The starting design was an antibody Fv that sat across the C-terminal tail and a neighbouring loop of molybdopterin converting factor subunit 1, from an unclassified Acidocella. Every structure here was computed, so each effect on binding is a prediction and not a measurement.

Target sequence: MRANAMQVLYFAWLRERIGKSAEELELPPGITTPAGLIAWLRTRGPGYEAAFIEDAKIRCAIDQEFQPLDATLDGAKEIAFFPPMTGG

Starting design: VH: DVQLQESGPSLVKPSQTLSLTCSVTGDSVGNGLWSWIRKFPGNRLEYMGFVFYGGRINYNPSLKSRISITRDTSKNQYYLDLNSVTTEDTATYYCANNFMSYWGQGTLVTVSA VL: DIVLTQSPATLSVTPGNSVSLSCRASQSIRRNLHWYQQKSHESPRLLIKYISQRLSGIPSRFSGSGSGTDFTLSINSVETEDFGMYFCQQASLSGATFGGGTKLEIK

Co-folded model of the target and the binder:
Amino acid sequence: MRANAMQVLYFAWLRERIGKSAEELELPPGITTPAGLIAWLRTRGPGYEAAFIEDAKIRCAIDQEFQPLDATLDGAKEIAFFPPMTGG
Amino acid sequence: DVQLQESGPSLVKPSQTLSLTCSVTGDSVGNGLWSWIRKFPGNRLEYMGFVFYGGRINYNPSLKSRISITRDTSKNQYYLDLNSVTTEDTATYYCANNFMSYWGQGTLVTVSA
Amino acid sequence: DIVLTQSPATLSVTPGNSVSLSCRASQSIRRNLHWYQQKSHESPRLLIKYISQRLSGIPSRFSGSGSGTDFTLSINSVETEDFGMYFCQQASLSGATFGGGTKLEIK
Repeated sequence: MRANAMQVLYFAWLRERIGKSAEELELPPGITTPAGLIAWLRTRGPGYEAAFIEDAKIRCAIDQEFQPLDATLDGAKEIAFFPPMTGG
Repeated sequence: DVQLQESGPSLVKPSQTLSLTCSVTGDSVGNGLWSWIRKFPGNRLEYMGFVFYGGRINYNPSLKSRISITRDTSKNQYYLDLNSVTTEDTATYYCANNFMSYWGQGTLVTVSA
Repeated sequence: DIVLTQSPATLSVTPGNSVSLSCRASQSIRRNLHWYQQKSHESPRLLIKYISQRLSGIPSRFSGSGSGTDFTLSINSVETEDFGMYFCQQASLSGATFGGGTKLEIK
């Protein structure tokens, strides 16, 4: 098990556009929030760019707990991304 | 806006299956997270379970082998089945969505011989 | 498994006074703590999400604070319409948990 590895999960049409349901990543320095991670993921290829085109509306769960996109990733082992939902 | 409405029997006999329907307007039940919650006579709320994107299901461990939650996106409904009920299952049952910010009106189900 | 413990179980208050309701989590839930109000014969109503984010239409006398494991709902200058049950809640991909509730009643 890698000490700095983070599991990233993709649901629904995010998964389809990225072409993966999950991946293990070592985060670049300076990535401390889900919003920052999304910005970096968009640079990884067309599938990621298409998946995160409306990045502010994407929802996430850090270690399965629903969190806002400005929450800290410090200490996190897993993050899940899923599409926007009506009402929030 | 999203609206949810519970429907089903108000009286169920012990050992039978309690079956409820949540009818949804304003969004698809295939989008997001759709939950069942119940309130007991002592004002205690209990999360029962949800269905999520891709049909992913979560159940409260306390209800594990007795509960089933399903959905039908063509009817825009999702369902609760609770097997082998007892009088302790008497409660007001709610359907809810999206961090439970939209709730149905609730339906009282009494389990009595 | 996450346990949410609310205190006190009952809080008697004269309208116009301010109160604080406590919710404690058995482990850190970061900012995943939400507050609900339920009046008699009504469905629960989400007041505050993510500790302190008031929903549209919720009066400014309601506020939330806390972090990690200790959370507080404050009601400044309680009004008669505020009496009822208050629940804290966390929601996750592993399910949800409600606290046992605090009954706010007239003194």

Numbering runs sequentially along each chain, without an antibody numbering scheme. H: and L: mark the binder's heavy and light chains, and residues with no prefix belong to the target.

The heavy chain covered the tail, from Pro83 to Gly87, and laid the CDR-H2 rings of H:Phe52 and H:Tyr53 against a patch around Phe11 and Phe82. The light chain held the loop from Gln64 to Pro68. Both chains met at Phe66, which was surrounded by H:Leu33, H:Phe99, L:Asn32, L:Tyr50, L:Ala91 and L:Leu93. Each variant was built on the best design so far, the incumbent, and compared with it.

Introducing L:N32S in CDR-L1 was predicted to raise binding to the target. The asparagine had hydrogen-bonded to Glu65 and packed against Glu65 and Phe66. Serine gave up Phe66 but kept both interactions with Glu65 and added a hydrogen bond from its own backbone. L:Arg30 also reached Glu65, while L:Ala91 and L:Ser92 loosened their contacts. The shorter side chain may have let CDR-L1 settle closer to the glutamate. This variant became the incumbent.

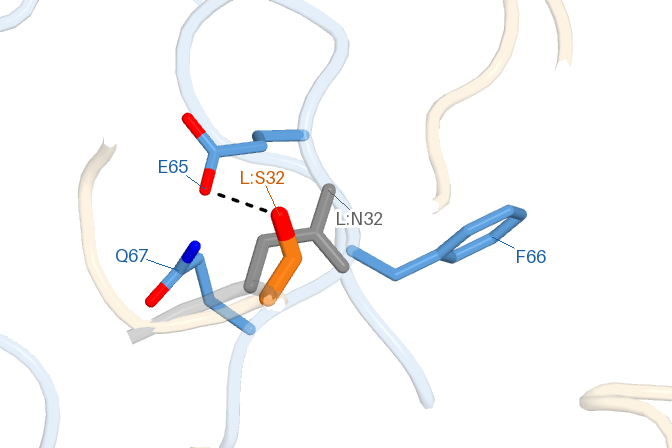
L:N32S beside Glu65, Phe66 and Gln67, with the old side chain in gray, the new one in orange and target residues in blue. Each close-up shows one of several predicted models, with close polar atoms joined by dashes; the text follows the consensus of the predictions, so the two can differ.

For the H:G54D variant, the predicted binding affinity declined. This CDR-H2 glycine had no lasting contact with the target, whereas aspartate formed a salt bridge with Arg15 and a hydrogen bond to the backbone of Ala12. Across the interface, L:Arg31 lost its backbone hydrogen bond to Gln67. The new bonds may not have repaid the cost of stripping water from a carboxylate, or the loop may have needed glycine's backbone freedom.

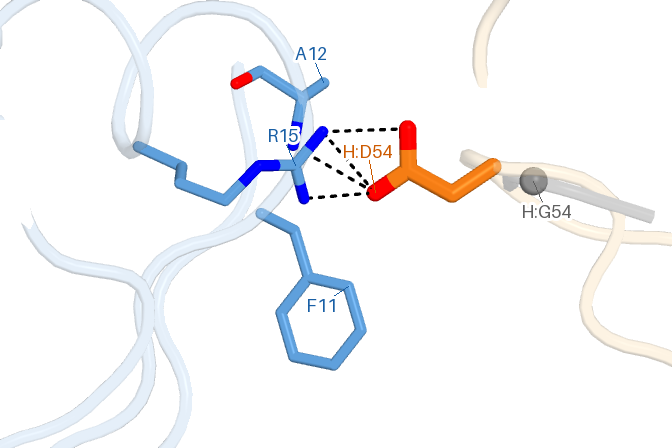
H:G54D with Phe11, Ala12 and Arg15 of the target.

Where H:D27Y was made, the binder's modelled affinity fell sharply. In CDR-H1, the aspartate had hydrogen-bonded to Thr86. Tyrosine instead lay against Met85 and Thr86 and bonded to the backbone of Pro84. H:Tyr53 gained Phe11 but lost Met85, H:Phe99 lost Gly88, and L:Arg30 lost its bond to Thr72. The bulky ring probably disturbed how the tail lay across the heavy chain.

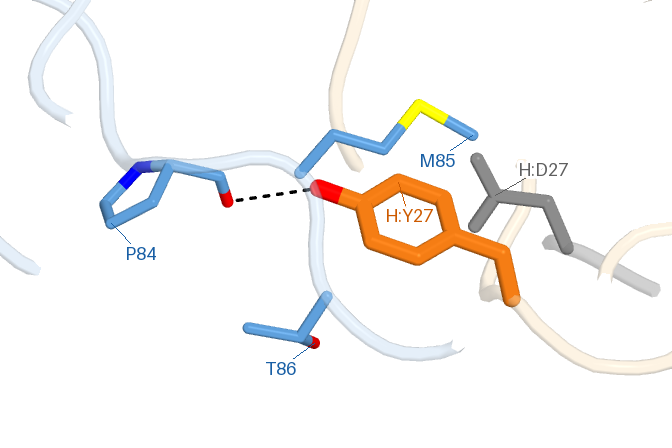
H:D27Y next to the target's Pro84, Met85 and Thr86.

Introducing L:Y50R was predicted to lower binding greatly. The CDR-L2 tyrosine had rested on Phe66, Gln67 and Pro68, a surface well suited to a flat aromatic ring. Arginine only grazed Phe66, and the binder moved on the target, losing the contacts of H:Leu33 with Phe66, H:Phe99 with Arg59 and L:Arg30 with Ile62. A flexible, charged side chain apparently could not provide the same support.

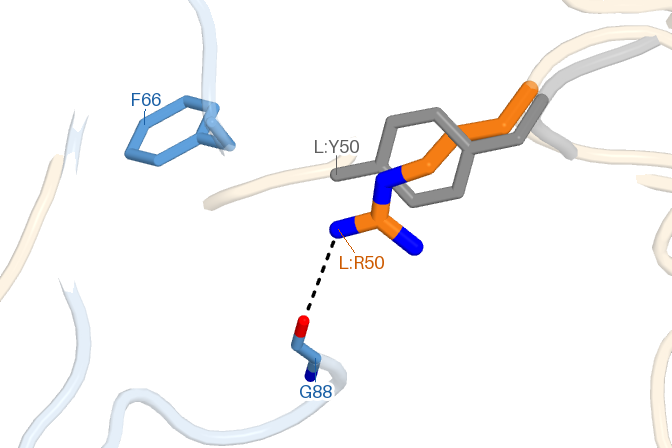
L:Y50R with Phe66 and Gly88, the old binder superimposed on the new pose.

For the L:R30L variant, the computed affinity dropped. This CDR-L1 arginine had made a salt bridge with Asp63, hydrogen-bonded to the backbone of Thr72, and packed along Ile62, Glu65 and Gln67. Leucine retained only the bond from its backbone to Glu65, which needs no particular side chain. L:Arg31 also lost its backbone bond to Gln67. This acidic stretch seemed to favor arginine's reach and positive charge.

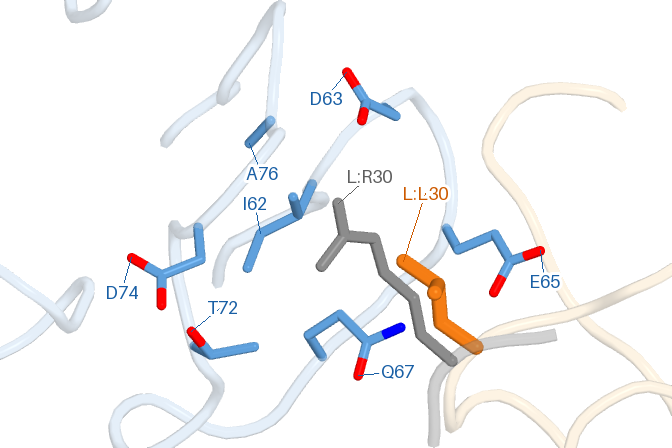
L:R30L among target residues including Ile62, Asp63, Glu65, Gln67 and Thr72.

Where H:S101A was made, predicted affinity was essentially preserved. The CDR-H3 serine had touched Gly87 and hydrogen-bonded to its backbone. Alanine kept the touch without the bond, suggesting that a hydrogen bond so near the end of the tail was worth little. The incumbent stayed, and with it the serine.

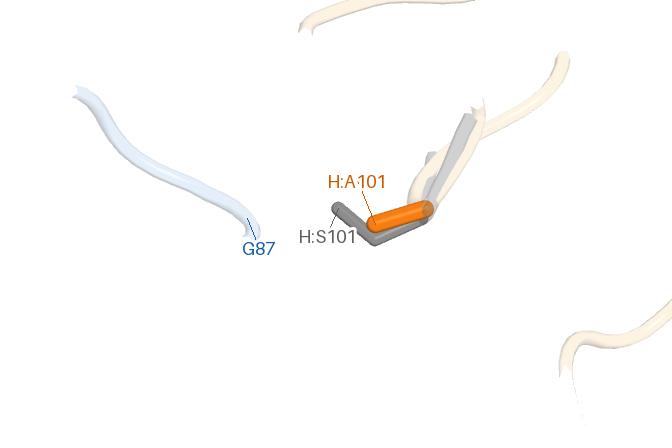
H:S101A beside the target's Gly87.

Introducing L:S92W in CDR-L3 lowered predicted binding. Serine had only brushed Gln64, Glu65 and Phe66, and tryptophan packed against Glu65. The contacts gave no clear reason for the decline, although a large, mostly nonpolar ring could be a poor neighbour for a glutamate that needs water or polar partners.

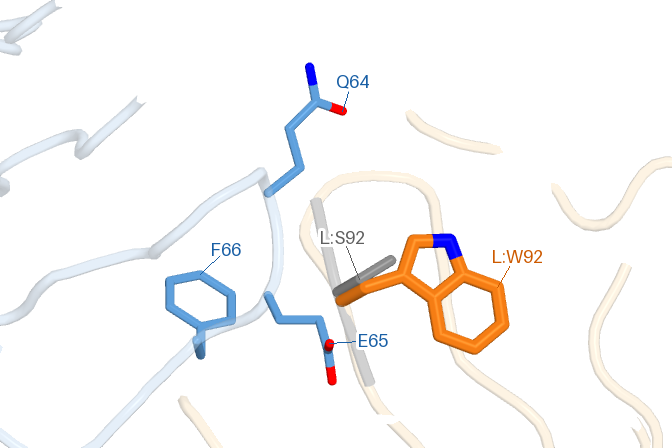
L:S92W with Gln64, Glu65 and Phe66 of the target.

For the H:S101G variant, the modelled affinity held about steady. Glycine lost both the bond and the packing with Gly87. Elsewhere, H:Tyr53 gained Phe11 and L:Arg31 engaged Phe66 and Gln67, while H:Leu33, H:Phe99 and L:Arg30 each gave up some packing. Together with the alanine variant, this suggested that the serine side chain contributed little. The edit was not carried forward.

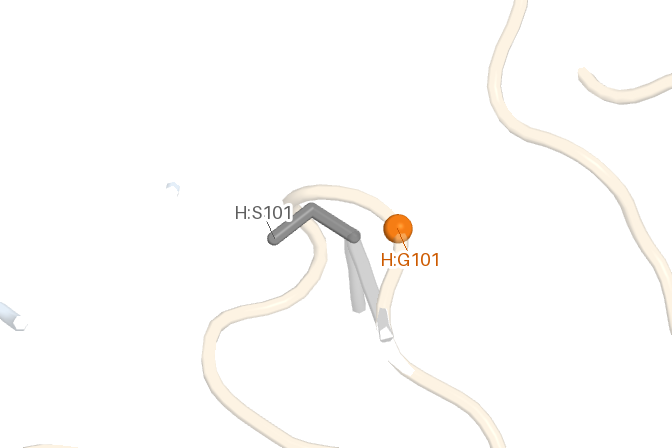
H:S101G, with the old binder superimposed on the new pose and no target residue near enough to be drawn.

Where H:G32I was made, predicted affinity slipped a long way. This CDR-H1 glycine had lain just within reach of Met85. With isoleucine, the complex could not be modelled reliably, so no new contacts could be assigned. A branched side chain may have crowded the tail or distorted the binder's own loop.

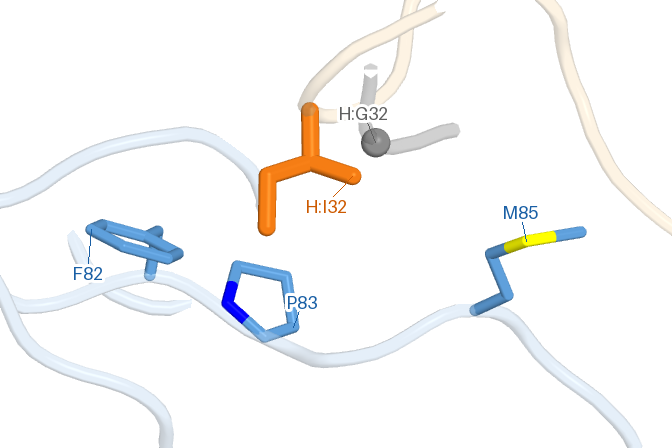
H:G32I near the target's Phe82, Pro83 and Met85.

Introducing H:N98A was predicted to leave binding more or less intact. The CDR-H3 asparagine had packed on Met85 and hydrogen-bonded to the backbone of Thr86. Alanine made only glancing contact with Met85, while H:Phe52 gained Phe11. Either that gain offset the loss, or this bond to the tail also counted for little. The incumbent kept its asparagine.

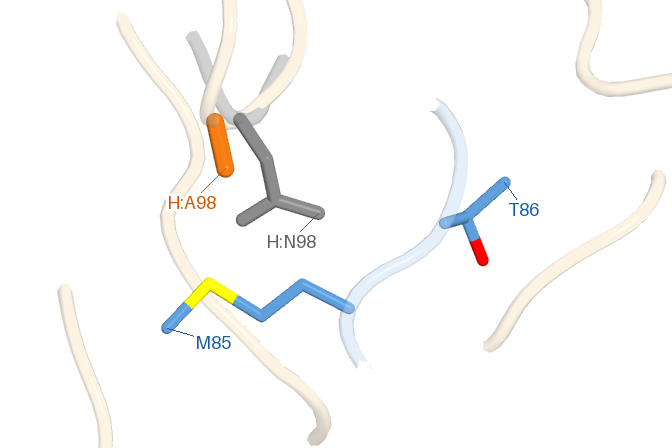
H:N98A alongside Met85 and Thr86 of the target.

For the L:A91L variant, the predicted binding affinity improved. Alanine in CDR-L3 had been at the margin of Glu65 and Phe66, and leucine itself hardly reached Phe66. The larger changes lay elsewhere: H:Phe52 and H:Tyr53 both packed on Phe11, and H:Arg56 hydrogen-bonded to Gln64. In exchange, H:Leu33 left Phe66, H:Phe99 left Arg59 and L:Arg30 left Ile62. Leucine may therefore have acted indirectly, filling space within the Fv and adjusting how it met the target. This variant became the incumbent, carrying L:N32S/L:A91L.

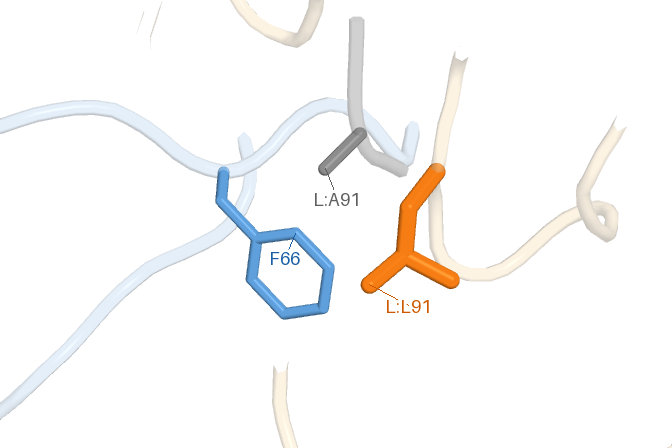
L:A91L with the target's Phe66.

Where H:N31S was made, the binder's computed affinity fell steeply. Neither asparagine nor serine at this CDR-H1 position kept any regular contact with the target, so the contacts did not explain the result. The asparagine may have helped to hold the loop's shape.

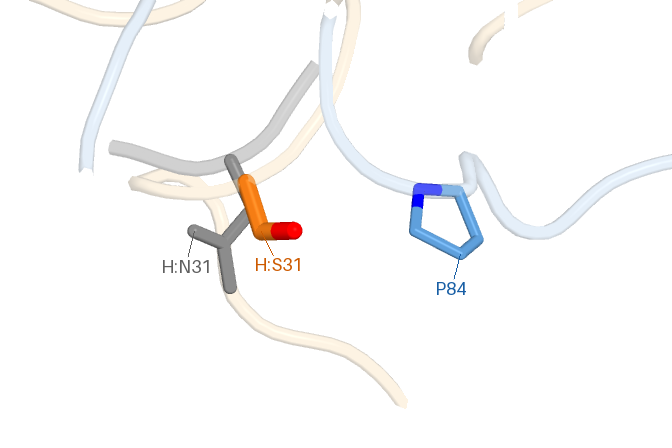
H:N31S with the target's Pro84.

Introducing H:F52L was predicted to weaken binding. The CDR-H2 phenylalanine had packed against the rings of Phe11 and Phe82, whereas leucine only skimmed Phe82. H:Tyr53 lost Phe11, H:Arg56 lost Gln64, and L:Arg31 no longer packed on Gln67. Some earlier contacts returned, including the salt bridge from L:Arg30 to Asp63, without making up the difference. Hydrophobicity alone seemed insufficient here, probably because leucine lacks the breadth to span both rings.

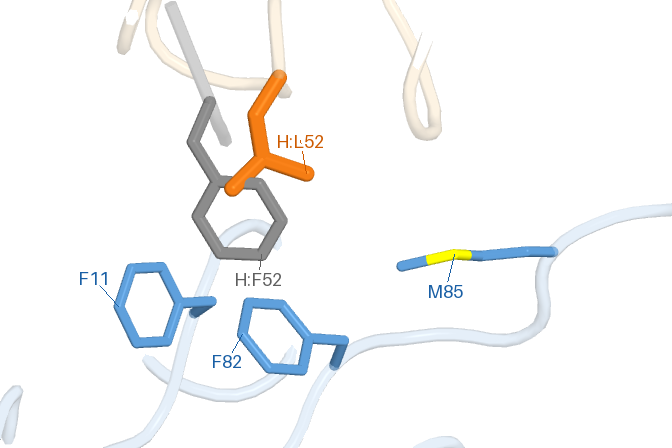
H:F52L facing Phe11, Phe82 and Met85 of the target.

For the L:R31S variant, the modelled affinity declined sharply. The CDR-L1 arginine had hydrogen-bonded to Gln67 and the backbone of Phe66 while lying along Gln67 and Pro68. Serine still bonded to Gln67 and added a bond from its backbone to Glu65, but the packing disappeared. The heavy chain gained contact with Phe66 and Arg59 as CDR-H2 let go of Phe11 and Gln64. Arginine's long side chain apparently mattered beyond its ability to hydrogen-bond.

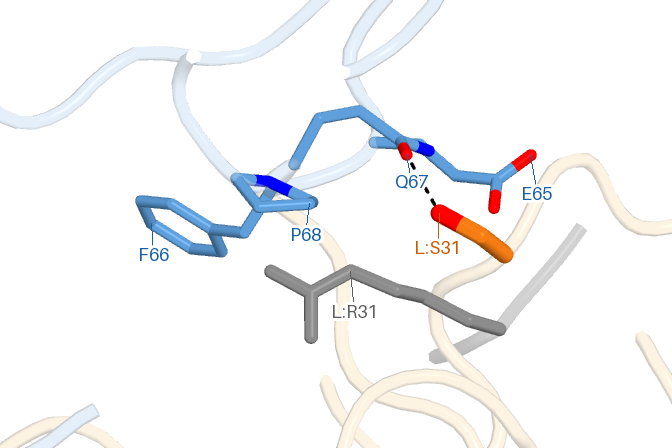
L:R31S along the target's Glu65, Phe66, Gln67 and Pro68.

Where L:L93T was made, predicted affinity dropped markedly. The CDR-L3 leucine had nestled against Ala61, Gln64 and Phe66, with a backbone-to-backbone hydrogen bond to Gln64. Threonine kept that bond and the Phe66 contact and added a bond to the Gln64 backbone, but no longer packed on Ala61 or Gln64. H:Phe52 lost Phe11 and picked up Phe66, while H:Tyr53 and H:Arg56 lost their bonds to Pro84 and Gln64. The extra polar bond seemed a poor trade for nonpolar bulk reaching the strand at Ala61.

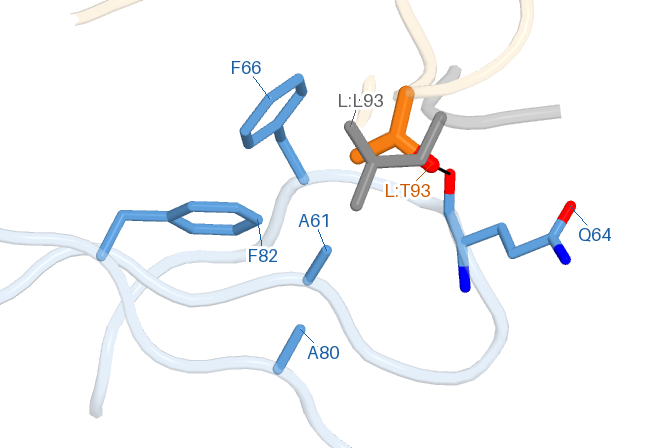
L:L93T among the target's Ala61, Gln64, Phe66, Ala80 and Phe82.

The best design overall was L:N32S/L:A91L, with the heavy chain unchanged. It was predicted to bind far better than the starting design, although its modelled interface carried only moderate confidence.

Final design: VH: DVQLQESGPSLVKPSQTLSLTCSVTGDSVGNGLWSWIRKFPGNRLEYMGFVFYGGRINYNPSLKSRISITRDTSKNQYYLDLNSVTTEDTATYYCANNFMSYWGQGTLVTVSA VL: DIVLTQSPATLSVTPGNSVSLSCRASQSIRRSLHWYQQKSHESPRLLIKYISQRLSGIPSRFSGSGSGTDFTLSINSVETEDFGMYFCQQLSLSGATFGGGTKLEIK

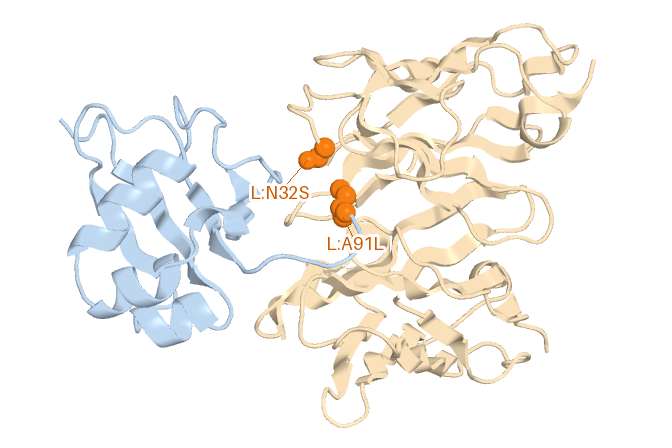
The whole final complex, with the target in pale blue, the binder in pale orange and the side chains that differ from the start as orange spheres.

Against this target, the predictions favored a binder that covered the Phe11 and Phe82 patch while gripping the loop from Gln64 to Pro68. The patch suited an aromatic ring at H:52, accompanied by H:Tyr53, which was never varied. The loop suited an aromatic ring at L:50, leucine at L:93, and long, positively charged arginines at L:30 and L:31. Small, polar serine was preferred to asparagine at L:32 beside Glu65, and leucine to alanine at L:91.

Along the tail, the side chains at H:98 and H:101 could be trimmed with little predicted effect, but CDR-H1 was best left with H:Asp27, H:Asn31 and H:Gly32. The predictions argued against large rings at H:27 and L:92, against replacing the glycines at H:32 and H:54, and against giving up established packing for an added hydrogen bond.